Editing a nanobody against an HMA domain protein

The target, an HMA domain-containing protein from Paracholeplasma, possibly shown as a single domain: MFLSIYRIKGIHCGSCISRIEKKALSLGAYKASFDIKEMILKVYYEEVIDNQLFVEEVKSMNYQIDFLASYDEDEIT

The starting nanobody: EVQLVESGGGLVQAGESLRLSCAASGSLSKYPEVGWYRQPPGKQREGVAAIFVGGVTYYAESVKGRFAISKANAKNTVYLQMNSLRPEDTAVYYCKVSRRAIDYWGQGTQVTVSS

Here is the predicted structure of the unmutated complex.
């Protein structure tokens, strides 16, 4: 069980959020959600995903995104 | 299940500081996200600050430069240092921990900032 977090700017509508979440799911995530005023995206996945590819695809949709961190939640003790 | 108890709220004047504490009943080190939320009177709960494992922090734009989140794993406690308080910071403040997309919330502590 893995969690990646990103900062995203420029999201102002639900359809924009949905498109980004669907992109995360297409890359292997099982859940994606915005938290804290639509500036932090959390992506949950069972297998490691290509975070750089995800970032590049979101940038191609004309959003600013920065990868902040990734965690293996099963190895946090 | 972890239990969270906030403390340190109260009535203060604008420009003053408060430090909130959130004591956890178990180890905080297993939660990748620990954060503070607030609910202003008559409004929806909103995010204030978060700290992720490894020390990555996040702040709402309205509190950047004034608030600081920190975590003491040895004490199973997370803190919110609130400086330069404003009347619009008046709210019930909640701490939250999250793991595997499950959230655990405290009961909240009232912060009231008078002008």
């Amino acid at each position: 069980m893995f969690l990646s977090i990103y900062r995203i700017k420029g999201i102002h509508c639900g359809s924009c959020i949905s498109r980004i979440e669907k992109k995360a799911l297409s890359l292997g995530a099982y859940k994606a959600s915005f938290d804290i005023k639509e500036m932090i995206l959390k992506v949950y996945y069972e297998e490691v995903i290509d975070n750089q590819l995800f970032v590049e695809e979101v940038k191609s949709m004309n959003y600013q995104i920065d990868f902040l961190a990734s965690y293996d939640e099963d190895e946090i003790t | 299940e972890v239990q969270l108890v906030e403390s340190g709220g109260g009535l203060v004047q604008a420009g003053e500081s408060l430090r909130l504490s959130c004591a956890a009943s178990g180890s905080l080190s297993k939660y990748p996200e620990v954060g503070w939320y607030r609910q202003p009177p008559g409004k929806q709960r909103e995010g204030v600050a978060a700290i992720f494992v490894g020390g990555v922090t996040y702040y709402a734009e309205s509190v950047k430069g004034r608030f600081a989140i920190s975590k003491a794993n040895a004490k199973n406690t997370v803190y919110l240092q609130m400086n330069s308080l404003r009347p619009e910071d008046t709210a019930v403040y909640y701490c939250k921990v999250s793991r595997r997309a499950i959230d655990y919330w405290g009961q909240g502590t009232q912060v009231t900032v008078s002008s």

The site is a face of the target's strands, with neighbouring loops and a short helical stretch near the C-terminus. It mixes hydrophobic, aromatic and charged side chains. Residues are numbered sequentially along each chain, with no antibody scheme, and belong to the nanobody unless marked as the target's. All structures and changes in binding here are computer predictions, not laboratory measurements. Each mutant is built on, and compared with, the best design so far, called the incumbent.

1. What happens with leucine in place of Ala50 in CDR2 and glutamate in place of Arg100 in CDR3? The pair is expected to reduce affinity. Neither the starting design nor this mutant settles into a reliable position on the target, so contacts offer no explanation. The start remains the incumbent.

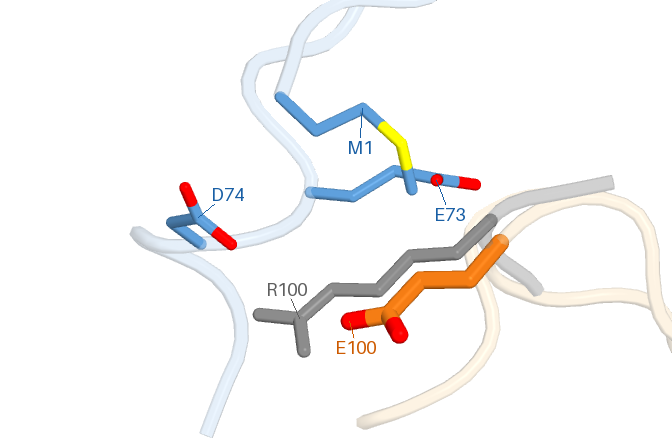
Glutamate in place of Arg100 is shown with target Met1, Glu73 and Asp74, with the old side chain gray, the new one orange and target residues blue. Here and below, any dashes link polar atoms that lie close in one sampled model; the text follows the consensus of the predictions, so the two can differ.

2. What about aspartate in place of Gly54 and isoleucine in place of Val56, both in CDR2? The modelled interaction gets stronger, and a well-defined complex appears. Asp54 lies against target Tyr71 and hydrogen-bonds to it, while Ile56 grazes the same residue. Tyrosine suits both polar and nonpolar partners, so either edit could contribute. Both are carried forward.

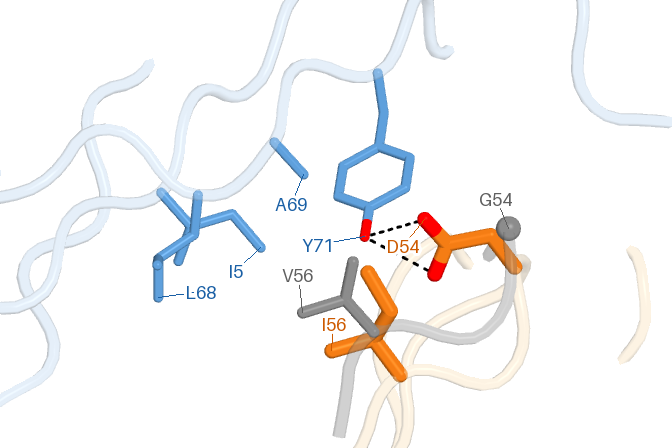
Asp54 and Ile56 are shown with target Ile5, Leu68, Ala69 and Tyr71.

3. How does serine in place of Ala101 in CDR3 fare? It is predicted to be harmless, though no improvement. Alanine touches target Tyr30, Lys31 and Tyr44 and makes a backbone hydrogen bond to Lys31. Serine keeps only Tyr30, which suggests that the other contacts are dispensable. The incumbent stays.

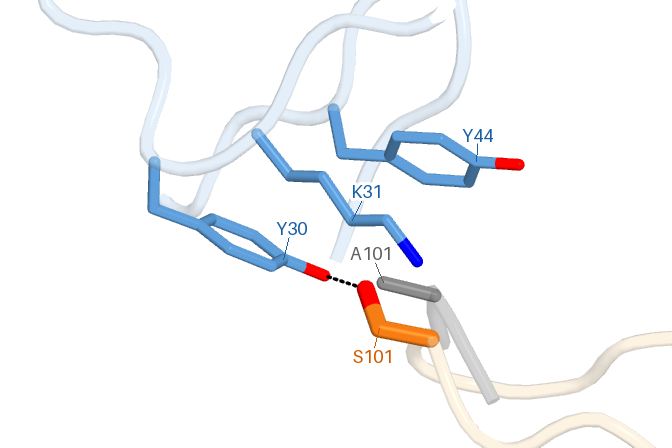
Serine in place of Ala101 is shown with target Tyr30, Lys31 and Tyr44.

4. What follows from glutamate in place of Pro32 in CDR1 and tyrosine in place of Ser98 in CDR3? Predicted affinity falls sharply, and the binding position becomes uncertain. Pro32 nestles among target Leu3, Tyr71, Glu73 and Ile76, where an acid might be unwelcome. Ser98 only brushes target Tyr44, and a ring there might not fit. Both edits are dropped.

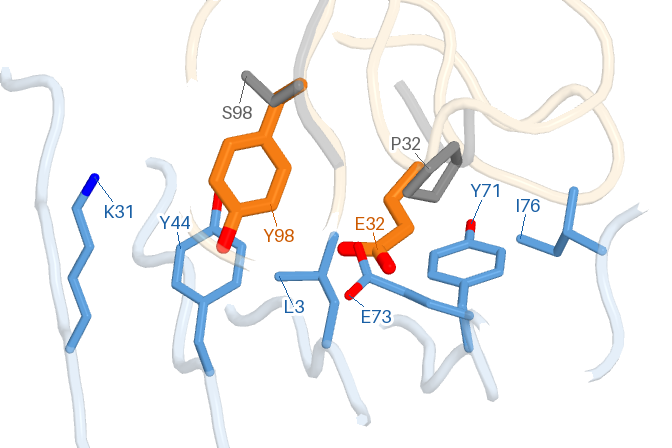
Glu32 and Tyr98, laid onto the incumbent's pose, are shown with target Leu3, Tyr44, Tyr71, Glu73 and Ile76.

5. What do tyrosine in place of Phe52 in CDR2 and tryptophan in place of Ala101 do? Expected affinity is about unchanged. Tyr52 rests on target Ile5 and Tyr71, as phenylalanine does. Trp101 adds target Met1 to alanine's partners but loses the backbone bond, and Tyr58 reaches target Ile5. The extra contact brings no evident gain, and the incumbent holds.

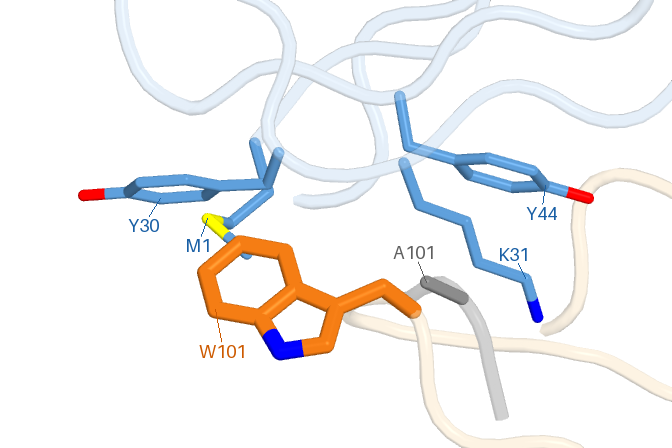
Tryptophan in place of Ala101 is shown with target Met1, Tyr30, Lys31 and Tyr44.

6. And asparagine in place of Lys30 in CDR1, with methionine in place of Ala50? The modelled interaction holds steady. Either residue at 30 only skims target Ile76 and Thr77. Met50 trades alanine's faint touch on target Glu38 for contact with target Asp35, Ile36 and Ile40, while Tyr37 switches its hydrogen bond from target Lys42 to Asp35. Gains and losses may cancel, and neither edit is kept.

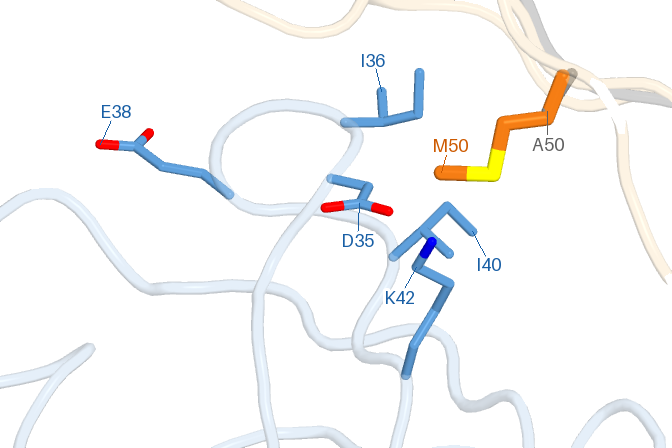
Methionine in place of Ala50 is shown with target Asp35, Ile36, Glu38 and Ile40.

7. What comes of glutamate in place of both Ser29 in CDR1 and Arg100? This is predicted to be very harmful, leaving no dependable complex. Ser29 hydrogen-bonds to the backbone of target Thr77. Arg100 touches target Met1, makes a backbone bond to target Glu73 and forms a salt bridge with target Asp74. Reversing its charge plausibly causes repulsion, though Glu29 may share the blame. The incumbent stays.

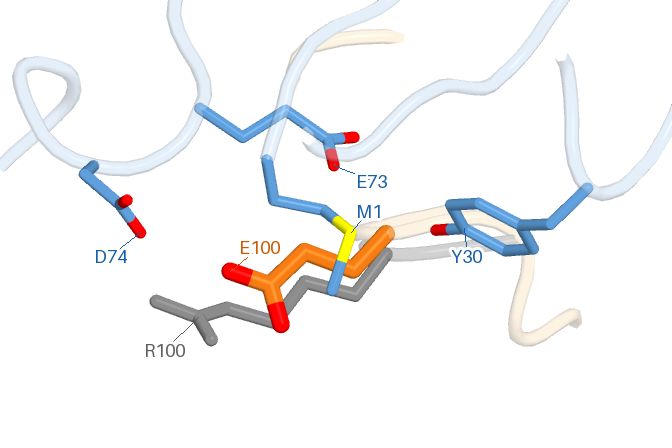
Glutamate in place of Arg100, laid onto the incumbent's pose, is shown with target Met1, Glu73 and Asp74.

8. How about leucine in place of Tyr58 in CDR2? It is expected to enhance affinity. Tyrosine spans target Arg7, Ile40 and Leu68, whereas leucine touches only Ile40. Meanwhile, framework Tyr37 leaves target Lys42 to hydrogen-bond with target Asp35. The smaller hydrophobic side chain may let the nanobody sit better, although mutant 6 shows the same Tyr37 switch without benefit. Leu58 joins the incumbent.

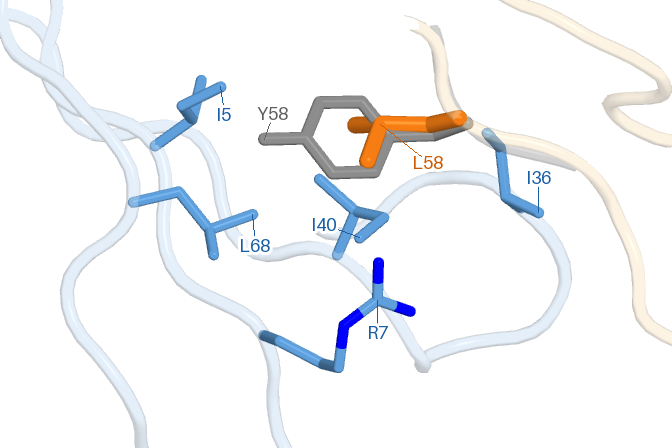
Leucine in place of Tyr58 is shown with target Arg7, Ile40 and Leu68.

9. What is the effect of glutamate in place of Asp54? The modelled interaction gets weaker. Glutamate keeps both the hydrogen bond and the close contact with target Tyr71, but Val53 loses target Ile76, and Ala101 loses its backbone bond to target Lys31. The longer side chain perhaps nudges the interface out of alignment. Asp54 stays.

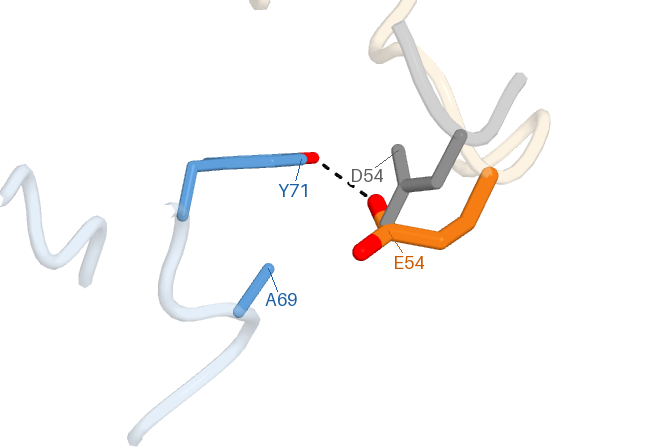
Glutamate in place of Asp54 is shown with target Ala69 and Tyr71.

10. What happens with methionine in place of Glu33 in CDR1 and serine in place of Val53 in CDR2? Together they are predicted to be harmful. Met33 touches target Ile36 and removes an acid from beside target Asp35, but gives up the salt bridge to target Lys42. Ser53 only grazes target Tyr71 and Ile76, which valine covers well. Either loss could outweigh a new salt bridge between Lys96 and target Asp35. The mutant is set aside.

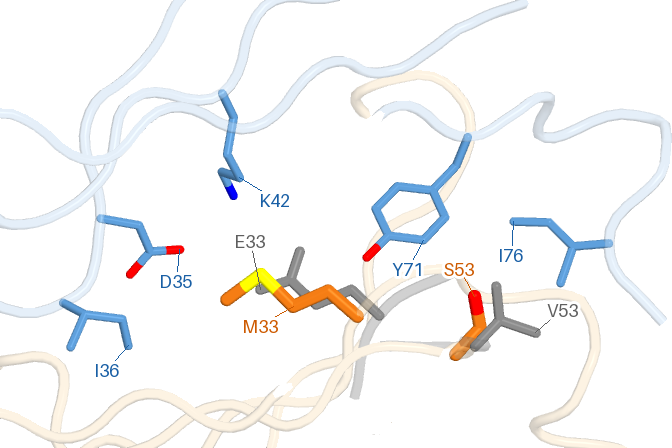
Met33 and Ser53 are shown with target Asp35, Ile36, Lys42, Tyr71 and Ile76.

11. What about asparagine in place of Lys30 and isoleucine in place of Val53? Predicted affinity hardly moves. Position 30 again skims target Ile76 and Thr77, and Ile53 retains valine's contacts with target Tyr71 and Ile76. Either branched hydrophobic residue seems to serve there. The incumbent is unchanged.

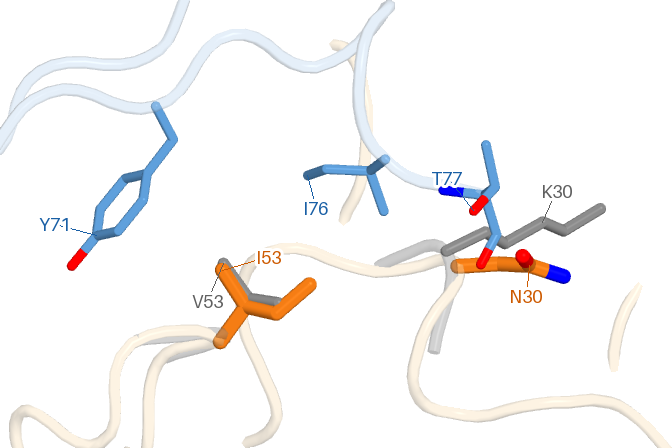
Ile53 and Asn30 are shown with target Tyr71, Ile76 and Thr77.

12. How does glycine in place of Val34 in CDR1 fare alongside serine in place of Ala101? The pair is predicted to be helpful. Neither residue at 34 touches the target consistently, and Ser101 keeps target Tyr44 while losing target Tyr30 and the bond to target Lys31. Elsewhere, Leu58 gains target Leu68, and Arg100 leans on target Glu73. Serine alone was neutral in an earlier background, so an indirect effect of glycine is possible but unproven. Both edits are carried forward.

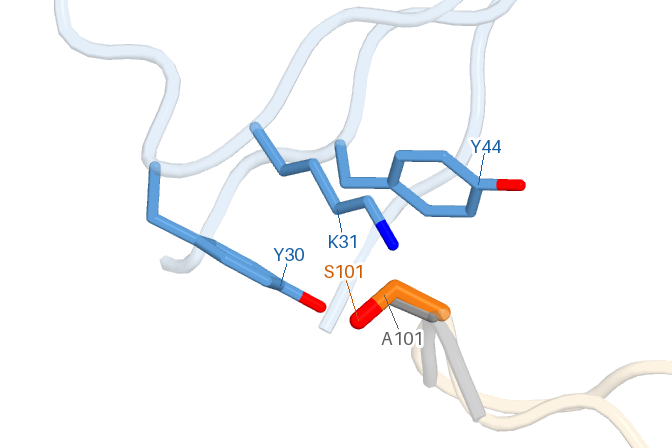
Serine in place of Ala101 is shown with target Tyr30, Lys31 and Tyr44.

13. What do valine in place of Ile56 and leucine's replacement at 58, tyrosine in place of Leu58, do together? The modelled interaction gets much weaker. Ile56 now rests on target Ile5, a contact the shorter valine loses. Tyr58 adds target Arg7 to leucine's partners, while Tyr37 lets go of target Asp35. This fits the preference for leucine in mutant 8, though valine may also contribute. The incumbent holds.

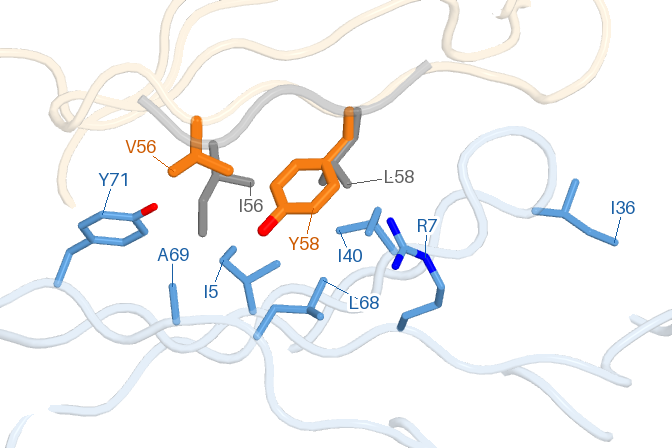
Val56 and Tyr58 are shown with target Ile5, Arg7, Ile40 and Leu68.

14. And serine in place of Asp54, with tyrosine in place of Ile56? These are expected to reduce affinity greatly, and the model no longer places the nanobody reliably. Serine may be too short for aspartate's bond to target Tyr71, or tyrosine too bulky beside target Ile5. Neither is adopted.

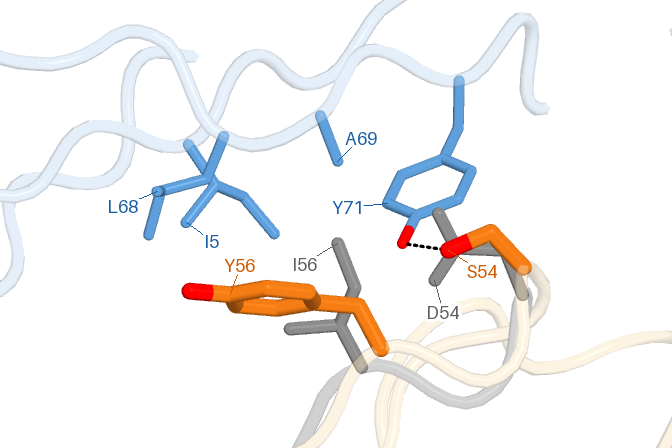
Ser54 and Tyr56 are shown with target Ile5, Leu68, Ala69 and Tyr71.

15. What comes of tyrosine in place of Phe52 and lysine in place of Arg100? Predicted affinity rises. Tyr52 keeps target Ile5 and Tyr71, and Lys100 preserves all of arginine's contacts, including the salt bridge to target Asp74. Elsewhere, Glu46 loses a salt bridge to target Lys37. The contacts do not explain the gain, and neither edit is tested alone. This mutant becomes the incumbent.

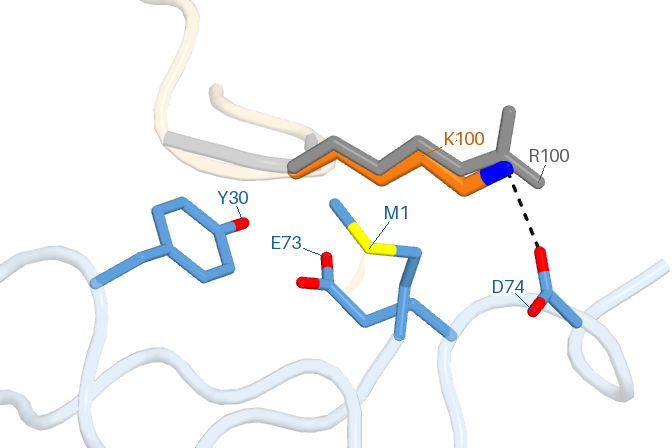
Lysine in place of Arg100 is shown with target Met1, Glu73 and Asp74.

16. How do glutamate in place of Ser29 and lysine in place of Asp54 fare? They are predicted to be strongly harmful, with no trustworthy complex left. The edits disturb Ser29's hydrogen bond to target Thr77 and Asp54's to target Tyr71, and longer side chains may fit poorly at either spot. Both are discarded.

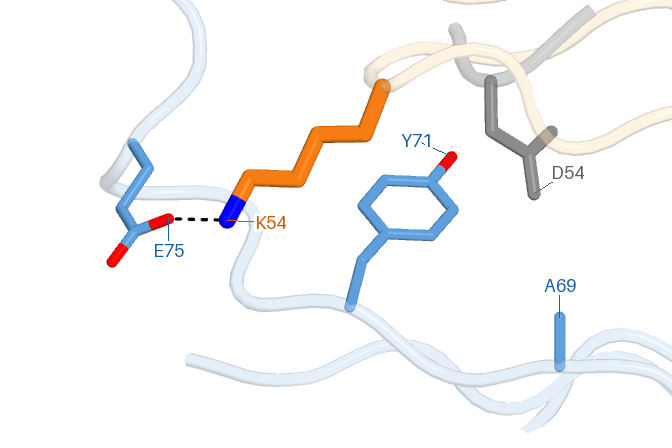
Lysine in place of Asp54 is shown with target Ala69, Tyr71 and Glu75.

The best design overall is mutant 15, which carries Gly34, Tyr52, Asp54, Ile56, Leu58, Lys100 and Ser101. It forms a confidently modelled interface and is predicted to bind far better than the start.

Its sequence: EVQLVESGGGLVQAGESLRLSCAASGSLSKYPEGGWYRQPPGKQREGVAAIYVDGITLYAESVKGRFAISKANAKNTVYLQMNSLRPEDTAVYYCKVSRKSIDYWGQGTQVTVSS

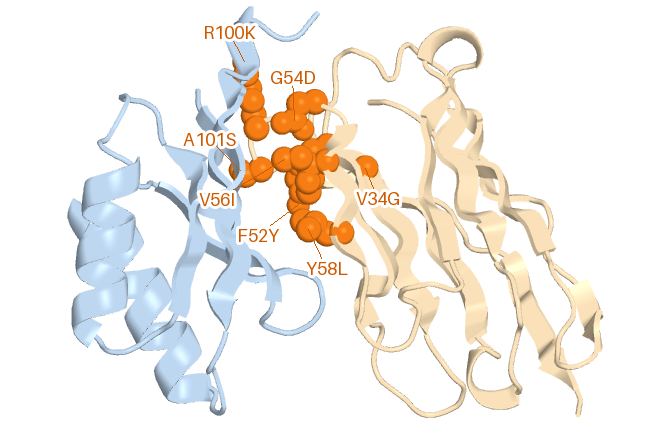
The whole final complex is shown with the target pale blue, the nanobody pale orange and side chains that differ from the start as orange spheres.

What does this target want? The predictions favor a CDR2 gathered around target Tyr71, with an aromatic ring at 52, a branched hydrophobic residue at 53 and aspartate at 54. They also favor isoleucine at 56, although it has no steady contact in the final model, and leucine at 58 against target Ile40 and Leu68. In CDR3, they favor a positive charge at 100 facing target Asp74. The better designs retain Ser29 at the backbone of target Thr77, Pro32 against target Glu73 and Ile76, Glu33 paired with target Lys42, and Tyr37 bonded to target Asp35. Positions 30 and 101 appear tolerant.

The predictions argue most directly against glutamate at 54 and tyrosine at 58. Acids at 29, 32 and 100, serine at 53, serine or lysine at 54, and tyrosine at 56 or 98 also look risky, but that evidence comes only from paired edits.